# Refining a nanobody against a bacterial DNA-binding protein

The starting design was a nanobody set against a largely helical face of a DNA-binding protein from Gammaproteobacteria. All structures and binding outcomes described here were computed, not measured.

Target sequence: MSHTINDPAAILASALAHHRDGLDPELIELPESAVFPHLIPAQPSTARKSRVTGTLLGKPTPPFVKRGRSVRYRLKDVLDWLADGDAYGNTAEACLAGGAHGDA

Starting nanobody: EVQLLESGGGEVQPGGSLRLSCAASGFTGSLIVDSWYRQAPGKQREWVSIIIPTGSTLYAESVKGRFTISRDNAKNTLYLQMSSLRAEDTAVYYCARQDLGGYRNPGGKPSYWGQGTLVTVKP

Predicted structure:
């Protein structure tokens, strides 16, 4: 399934629908572009740096899976990362912190 | 108990606008995804738009640039502003709310749906 389902928005929408329908989030894998900046308020460049440094927005980076040259994140690991620490209370504040760091 | 109640549907001419509302009550979750879906007669339900906890908004390609999702947290209300409406937008529109953290709570439901509101764009 390679040609018509590469839109990050459609991929994320499908993943959330599967989770809504009861699929275990451990079984749902997302590409980097579906996770960042939508679920985790950081730019893709910040996500890439975090995989080298091991740190994302002041916390250990969520686990990731390599599939060839692709990086995938399990939805469960993303949700667990979000639950560890501050919740989304001020998206603009979180984005500014991440964006200022990731612009280099 | 979580309840979702849509309103604002009706008949409209092509090129017209409508604003749908979805009043939510009984929610206690922290990672809330709100969305609009629609189902035309004889078709499967399809996603229209999603707003996620970061504030990011997602749109199906067929509605991008014409529809705007928004959320008023003070009123606990989700909106869908629809403009440049076309005949193919005729459908029953549903709001849905998903608590992404809810899979961890015993007895909690992962998501909830409204009853739907009909939008008819006259041919």
């Amino acid at each position: 399934m390679s040609h018509t389902i590469n839109d990050p928005a459609a991929i994320l929408a499908s993943a959330l629908a599967h989770h809504r329908d009861g699929l275990d989030p451990e079984l749902i894998e997302l590409p980097e572009s579906a996770v960042f900046p939508h679920l985790i308020p950081a730019q893709p460049s910040t996500a890439r740096k975090s995989r080298v440094t091991g740190t994302l927005l002041g916390k250990p980076t969520p686990p990731f899976v390599k599939r060839g040259r692709s990086v995938r994140y399990r939805l469960k690991d993303v949700l667990d990362w979000l639950a560890d620490g501050d919740a989304y209370g001020n998206t603009a504040e979180a984005c500014l912190a991440g964006g200022a760091h990731g612009d280099a | 108990e979580v309840q979702l109640l849509e309103s604002g549907g009706g008949e409209v001419q092509p090129g017209g606008s409508l604003r749908l509302s979805c009043a939510a009550s009984g929610f206690t979750g922290s990672l809330i995804v709100d969305s609009w879906y629609r189902q035309a007669p004889g078709k499967q339900r399809e996603w229209v738009s999603i707003i996620i906890p970061t504030g990011s908004t997602l749109y199906a390609e067929s509605v991008k640039g014409r529809f705007t999702i928004s959320r008023d947290n003070a009123k606990n209300t989700l909106y869908l502003q629809m403009s440049s409406l076309r005949a193919e937008d005729t459908a029953v529109y549903y709001c849905a709310r998903q608590d992404l953290g809810g899979y961890r709570n015993p007895g909690g439901k992962p998501s909830y749906w409204g009853q739907g509101t009909l939008v008819t764009v006259k041919p």

Residues are numbered sequentially along each chain, not by an antibody scheme. The nanobody's framework residues Trp47 and Ile50 covered target Ala13, while its Tyr37 and Trp113 met target Arg20. Among its binding loops, CDR2 lay along target His38 and Leu39, and CDR3 reached target Leu79 and Asp80. Each variant was built from the incumbent, the best design so far.

## 1. Thr57Ile, Pro110Asn

Thr57 in CDR2 had no stable contact, and Pro110 in CDR3 grazed target His19 and Arg20. The variant was predicted to be a better binder than the starting design and became the incumbent. Neither new side chain engaged the target steadily, so the benefit may have been indirect: binder Leu100 now reached target Leu16.

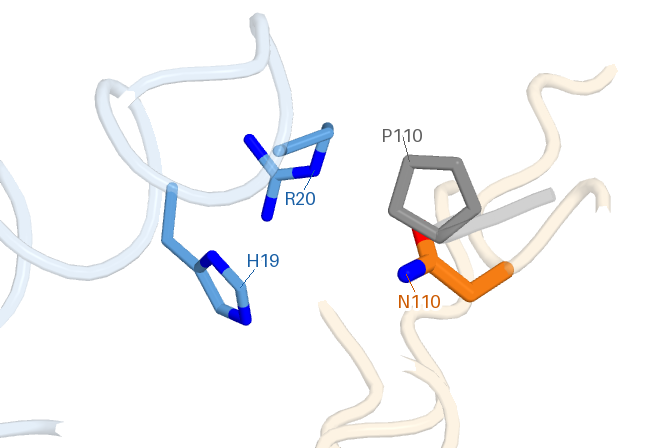
Pro110Asn near target His19 and Arg20, with the old side chain gray, the new one orange and target residues blue. Here and below, any dashes link polar atoms that lie close in one sampled model; only those that persist from model to model count as bonds in the text.

## 2. Leu58Trp, Leu100Ile, Arg104Glu

Leu58 in CDR2 touched target Ala9, Leu12 and His38. In CDR3, Leu100 touched target Leu16 and Leu79, and Arg104 brushed target Ala83. In the prediction, this variant performed far worse than the incumbent. No reliable pose emerged, leaving crowding by tryptophan, or repulsion between glutamate and target Asp80, as conjecture.

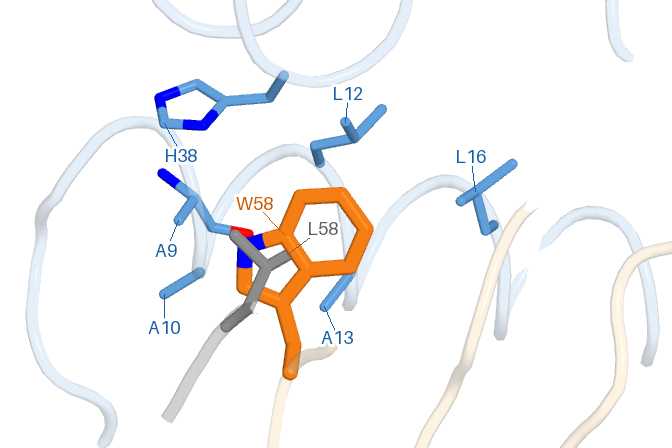
Leu58Trp among target Ala9, Leu12 and His38.

## 3. Gln98Leu, Tyr103His, Lys109Arg

Within CDR3, Gln98 hydrogen-bonded to the target's Arg20 and Leu16 backbone, Tyr103 engaged target Pro25, Leu79 and Asp80, and Lys109 had no lasting partner. The mutations left an equally good predicted binder and were not kept. Leu98 lay against target Leu16, His19 and Arg20, and His103 retained a hydrogen bond to target Asp80, which perhaps offset the lost bonds.

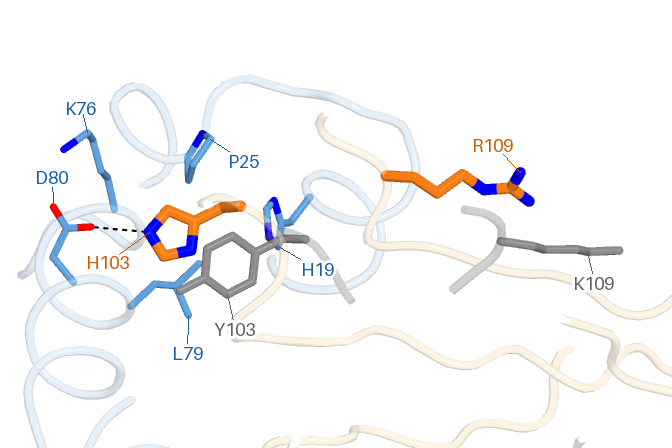
Tyr103His and Lys109Arg, with target Pro25, Leu79 and Asp80.

## 4. Ile52Leu, Leu100Tyr, Ser111Glu

Ile52 in CDR2 contacted target Leu12 and Leu39. In CDR3, Leu100 bridged target Leu16 and Leu79, and Ser111 met target Arg20. The variant was a far worse predicted binder than the incumbent. Tyr100 added target His19, Leu52 moved to target His38, and binder Trp47 lost target Ala9 and Ala10. The larger CDR3 side chains may have displaced the framework.

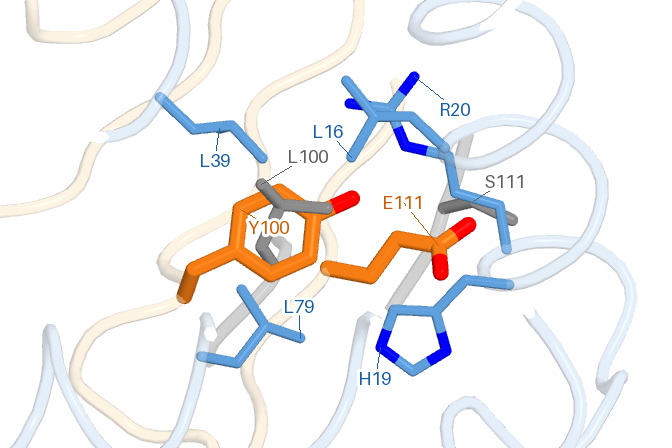
Leu100Tyr and Ser111Glu beside target Leu16, His19, Arg20 and Leu79.

## 5. Thr54Gln, Leu58Ile, Tyr103Phe

Thr54 in CDR2 hydrogen-bonded to the backbone of target His38, a residue that binder Leu58 also touched. Tyr103 bonded to target Asp80. As modelled, the variant performed worse than the incumbent. Both CDR2 positions lost target His38, and phenylalanine, lacking a hydroxyl, made no bond to target Asp80. Either loss could have mattered.

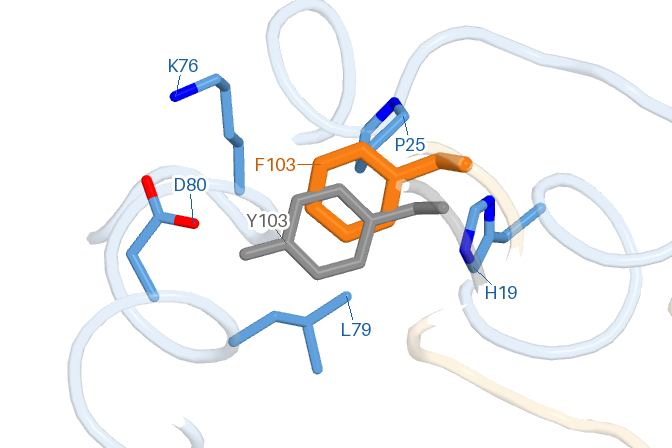
Tyr103Phe with target Lys76, Leu79 and Asp80.

## 6. Ser30Arg, Pro53Phe, Gly55Leu

Ser30 in CDR1 and Pro53 and Gly55 in CDR2 all lacked steady contacts. The mutations produced a stronger predicted binder and were carried forward. In a shifted pose, Phe53 nestled against target Leu39, Leu82 and Leu96, Leu55 met target Pro41, and Arg30 approached target Asp86. Burying more hydrophobic surface plausibly helped, though no mutation was tested alone.

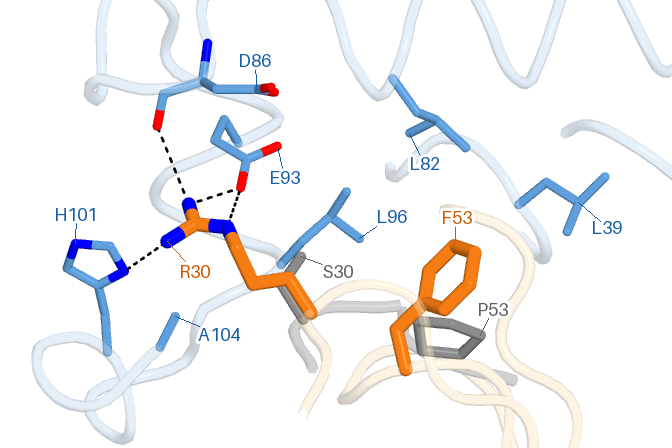
Ser30Arg and Pro53Phe with target Leu39, Leu82, Asp86 and Leu96.

## 7. Ile52Leu, Gln98Leu, Gly101Ser

Ile52 touched target Leu12 and Leu39, Gln98 engaged target Leu16 and Arg20, and Gly101 in CDR3 had no stable partner. The variant was computed to be as good a binder as the incumbent, which stayed. Leu52 traded target Leu12 for His38, and Leu98 found target Leu79. New CDR1 contacts with target Leu82 may have balanced packing lost elsewhere.

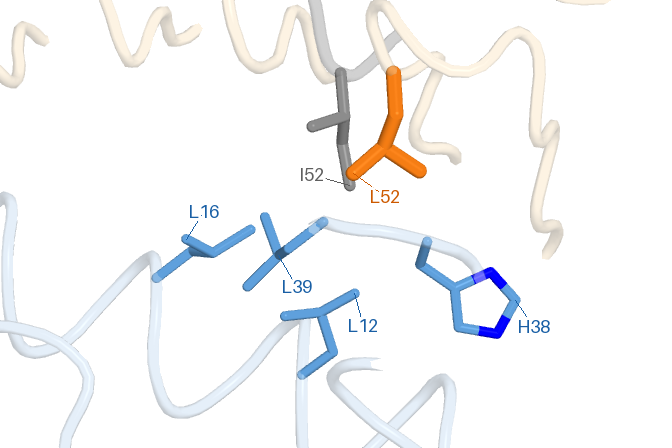
Ile52Leu among target Leu12, His38 and Leu39.

## 8. Leu55Ile, Leu100Tyr, Tyr103Gly

Leu55 rested on target Pro41, Leu100 on target Leu16 and Leu79, and Tyr103 on target Leu79 and Asp80. The variant was predicted to perform far worse than the incumbent. Ile55 kept its contact and Tyr100 bonded to target His19, but Gly103 only skimmed target Ala83. Target Asp80 lost both the tyrosine's hydrogen bonds and its salt bridge with binder Arg104, a likely cost.

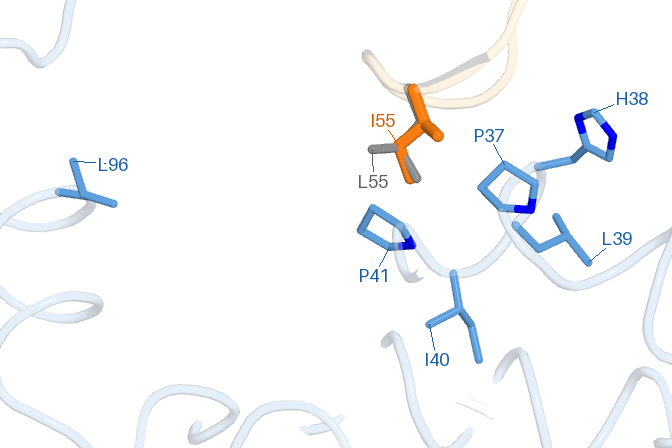
Leu55Ile beside target Pro41 and neighbouring residues.

## 9. Phe53Leu, Thr54Ile, Leu58Tyr

Phe53 lay against the target's leucine cluster, Thr54 now bonded to the backbone of target Cys95, and Leu58 touched target Ala9, Leu12 and His38. These mutations left a much weaker predicted binder. Leu53 retained only target Leu82, and Ile54 lost the hydrogen bond. A new bond from Tyr58 to target His38 apparently could not compensate.

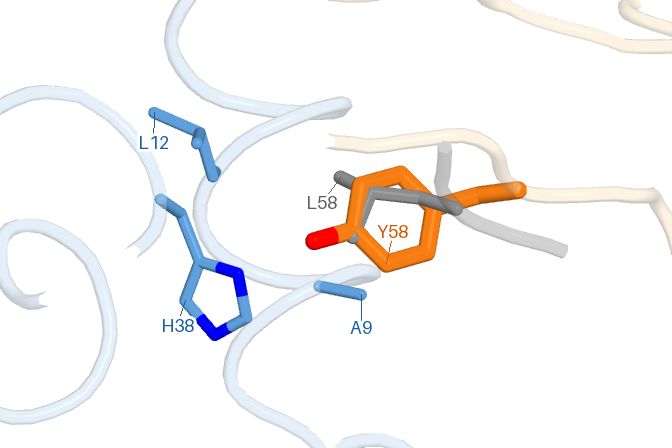
Leu58Tyr with target Ala9, Leu12 and His38.

## 10. Phe53Pro, Gln98Glu, Ser111Ala

Phe53 covered target Leu39, Leu82 and Leu96, while binder Gln98 and Ser111 both touched target Arg20. The variant was modelled as a far worse binder than the incumbent. Glu98 formed a salt bridge with that arginine and Ala111 stayed against it, but Pro53 had no steady contact. Losing the aromatic packing probably contributed.

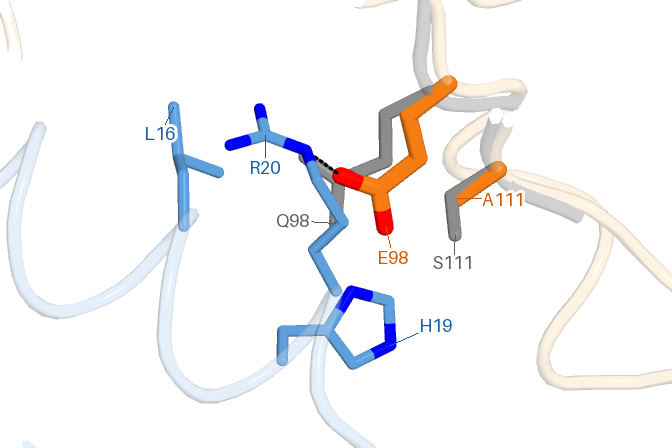
Gln98Glu and Ser111Ala near target Leu16, His19 and Arg20.

## 11. Arg30Ser, Gln98Leu, Ser111Gly

Arg30 grazed target Asp86, Tyr88 and Glu93, Gln98 engaged target Leu16 and Arg20, and Ser111 leaned on the same arginine. Predicted binding fell far below the incumbent's. Ser30 lost touch with the target, and Gly111 scarcely reached target Arg20. Leu98 packed as it had in variant 3, so suspicion fell on the other two mutations.

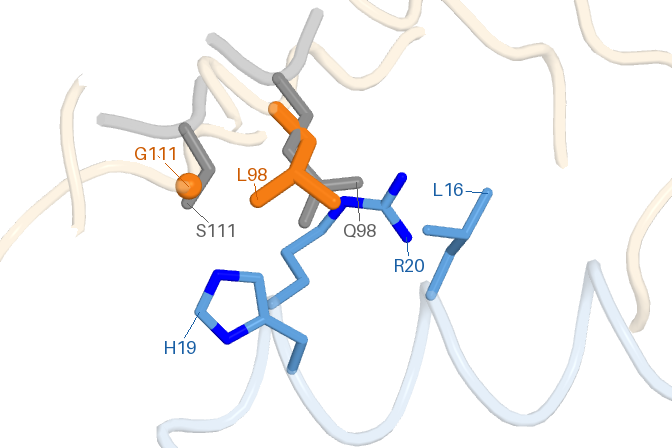
Gln98Leu and Ser111Gly with target Leu16, His19 and Arg20.

## 12. Thr54Ile, Arg104Lys, Ser111Thr

Thr54 bonded to target Cys95, Arg104 paired with target Asp80, and Ser111 touched target Arg20. The mutations made the nanobody a far weaker predicted binder. Thr111 preserved its contact, but Ile54 disengaged and Lys104 hardly reached target Asp80. The lost polar links were plausible causes, since lysine kept the charge but not the salt bridge.

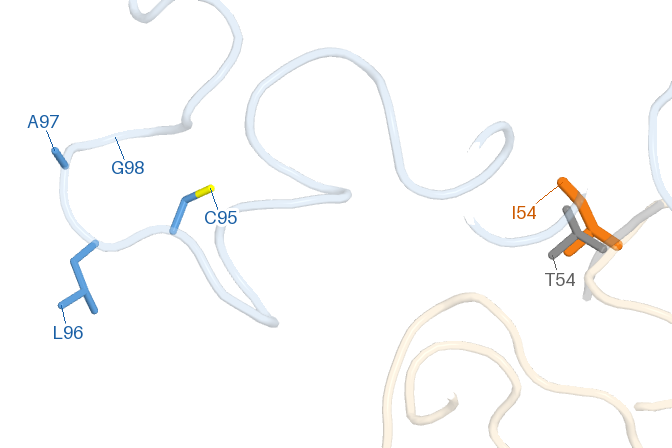
Thr54Ile near target Cys95 and Leu96.

## 13. Ile52Leu, Gln98Leu, Gly102Lys

Ile52 sat against target Leu12 and Leu39, Gln98 bonded to the target's Leu16 backbone, and Gly102 in CDR3 lacked a steady contact. The variant was expected to bind as well as the incumbent and was not adopted. Leu52 moved to target His38, Leu98 made only glancing contacts, and Lys102 found no partner. A new bond from binder Tyr37 to the target's Ala13 backbone may have compensated.

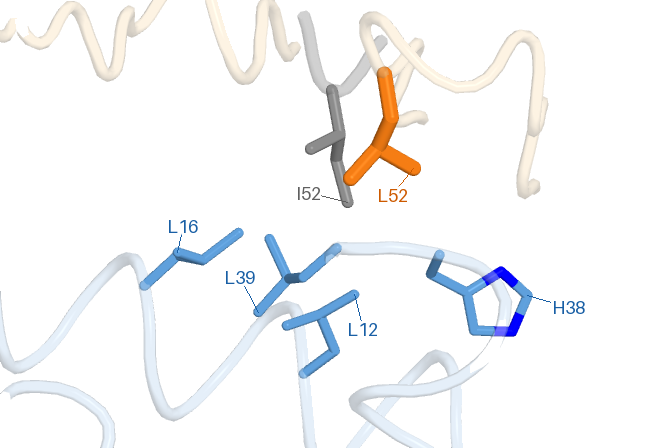
Ile52Leu with target Leu12, Leu16, His38 and Leu39.

## 14. Leu55Gly, Ile57Thr, Gln98Glu

Leu55 touched target Pro41, Ile57 had no lasting contact, and Gln98 engaged target Leu16 and Arg20. By prediction, the variant performed worse than the incumbent. Glu98 gained a salt bridge to target Arg20, as did Arg30 to target Asp86, while Gly55 lost its partner. These mixed changes did not clearly explain the decline.

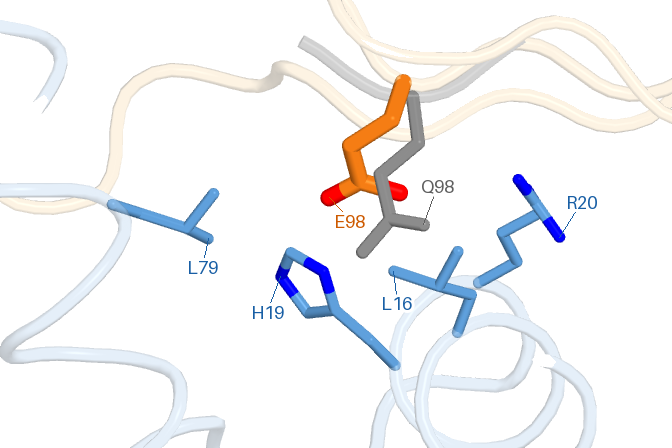
Gln98Glu near target His19 and Arg20, with the old binder laid onto the new pose.

## 15. Leu31Val, Gln98Tyr, Tyr103His

Leu31 in CDR1 touched target Leu82, Gln98 bonded to target Leu16, and Tyr103 held target Leu79 and Asp80. The mutations left a far weaker binder in the computation. Val31 disengaged, Tyr98 pressed against target His19 and Leu79, and His103 lost target Asp80. Histidine had kept that bond in variant 3, so the shifted pose, perhaps driven by bulky Tyr98, may have been responsible.

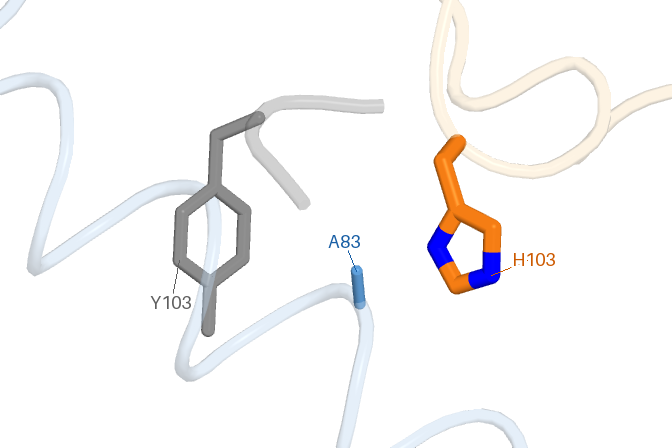
Tyr103His near target Ala83, with the old binder laid onto the new pose.

## 16. Leu55Gly, Gln98Leu, Asn105Arg

Leu55 contacted target Pro41, Gln98 engaged target Leu16 and Arg20, and Asn105 in CDR3 had no stable partner. The variant was predicted to be a better binder than the incumbent and replaced it. None of the new residues made a firm contact, but the pose shifted: binder Arg30 formed a salt bridge with target Asp86, and binder Val33 regained target Leu16. The gain seemed indirect, although the same bridge had not rescued variant 14.

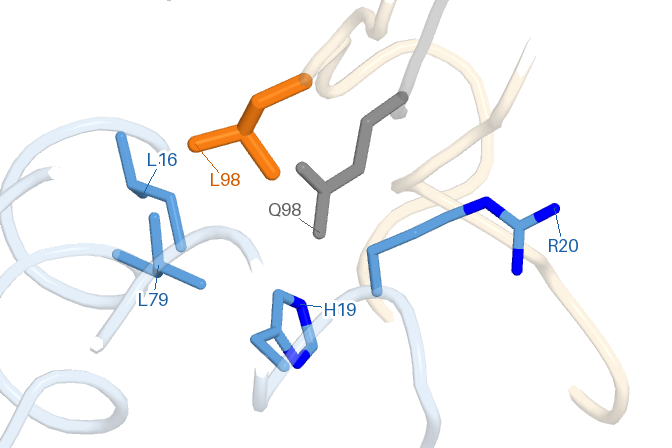
Gln98Leu with target Leu16, His19, Arg20 and Leu79.

## The resulting design

Variant 16 was the overall best, with far better predicted binding than the start. It carried Ser30Arg, Pro53Phe, Thr57Ile, Gln98Leu, Asn105Arg and Pro110Asn, with position 55 back at glycine.

Final nanobody: EVQLLESGGGEVQPGGSLRLSCAASGFTGRLIVDSWYRQAPGKQREWVSIIIFTGSILYAESVKGRFTISRDNAKNTLYLQMSSLRAEDTAVYYCARLDLGGYRRPGGKNSYWGQGTLVTVKP

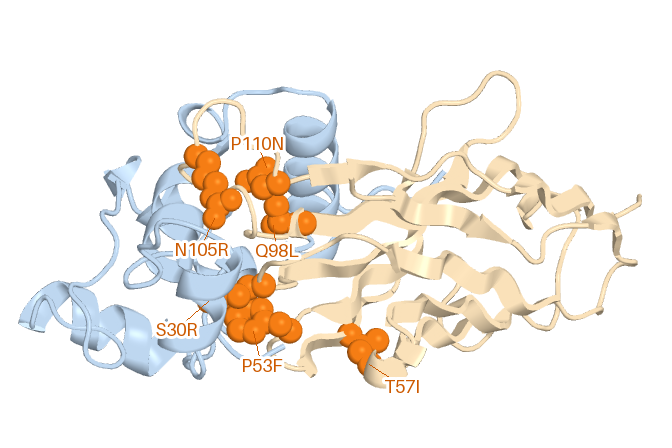
The final complex, with the target pale blue, the binder pale orange and side chains that differ from the start as orange spheres.

## What the predictions favored

Because mutations came in groups, these preferences are inferences. The predictions favored hydrophobic Trp47, Ile50 and Leu58 over the target's Ala9–Ala13 stretch, aromatic Phe53 on target Leu82, and Leu100 against the helix bearing that residue. Around this core they favored polar partners: Thr54 for the target's backbone, Tyr103 and Arg104 for target Asp80, Arg30 for target Asp86, and small Ser111 beside target Arg20.

Every variant that replaced binder Thr54, Leu58, Leu100, Arg104 or Ser111, or removed Phe53, lost predicted affinity, even when the exchange looked conservative. Position 98 could accept leucine, whereas glutamate and tyrosine appeared only in poorer variants. Overall, the predictions argued against giving up hydrophobic packing or the bonds to target Asp80 for a new polar contact elsewhere.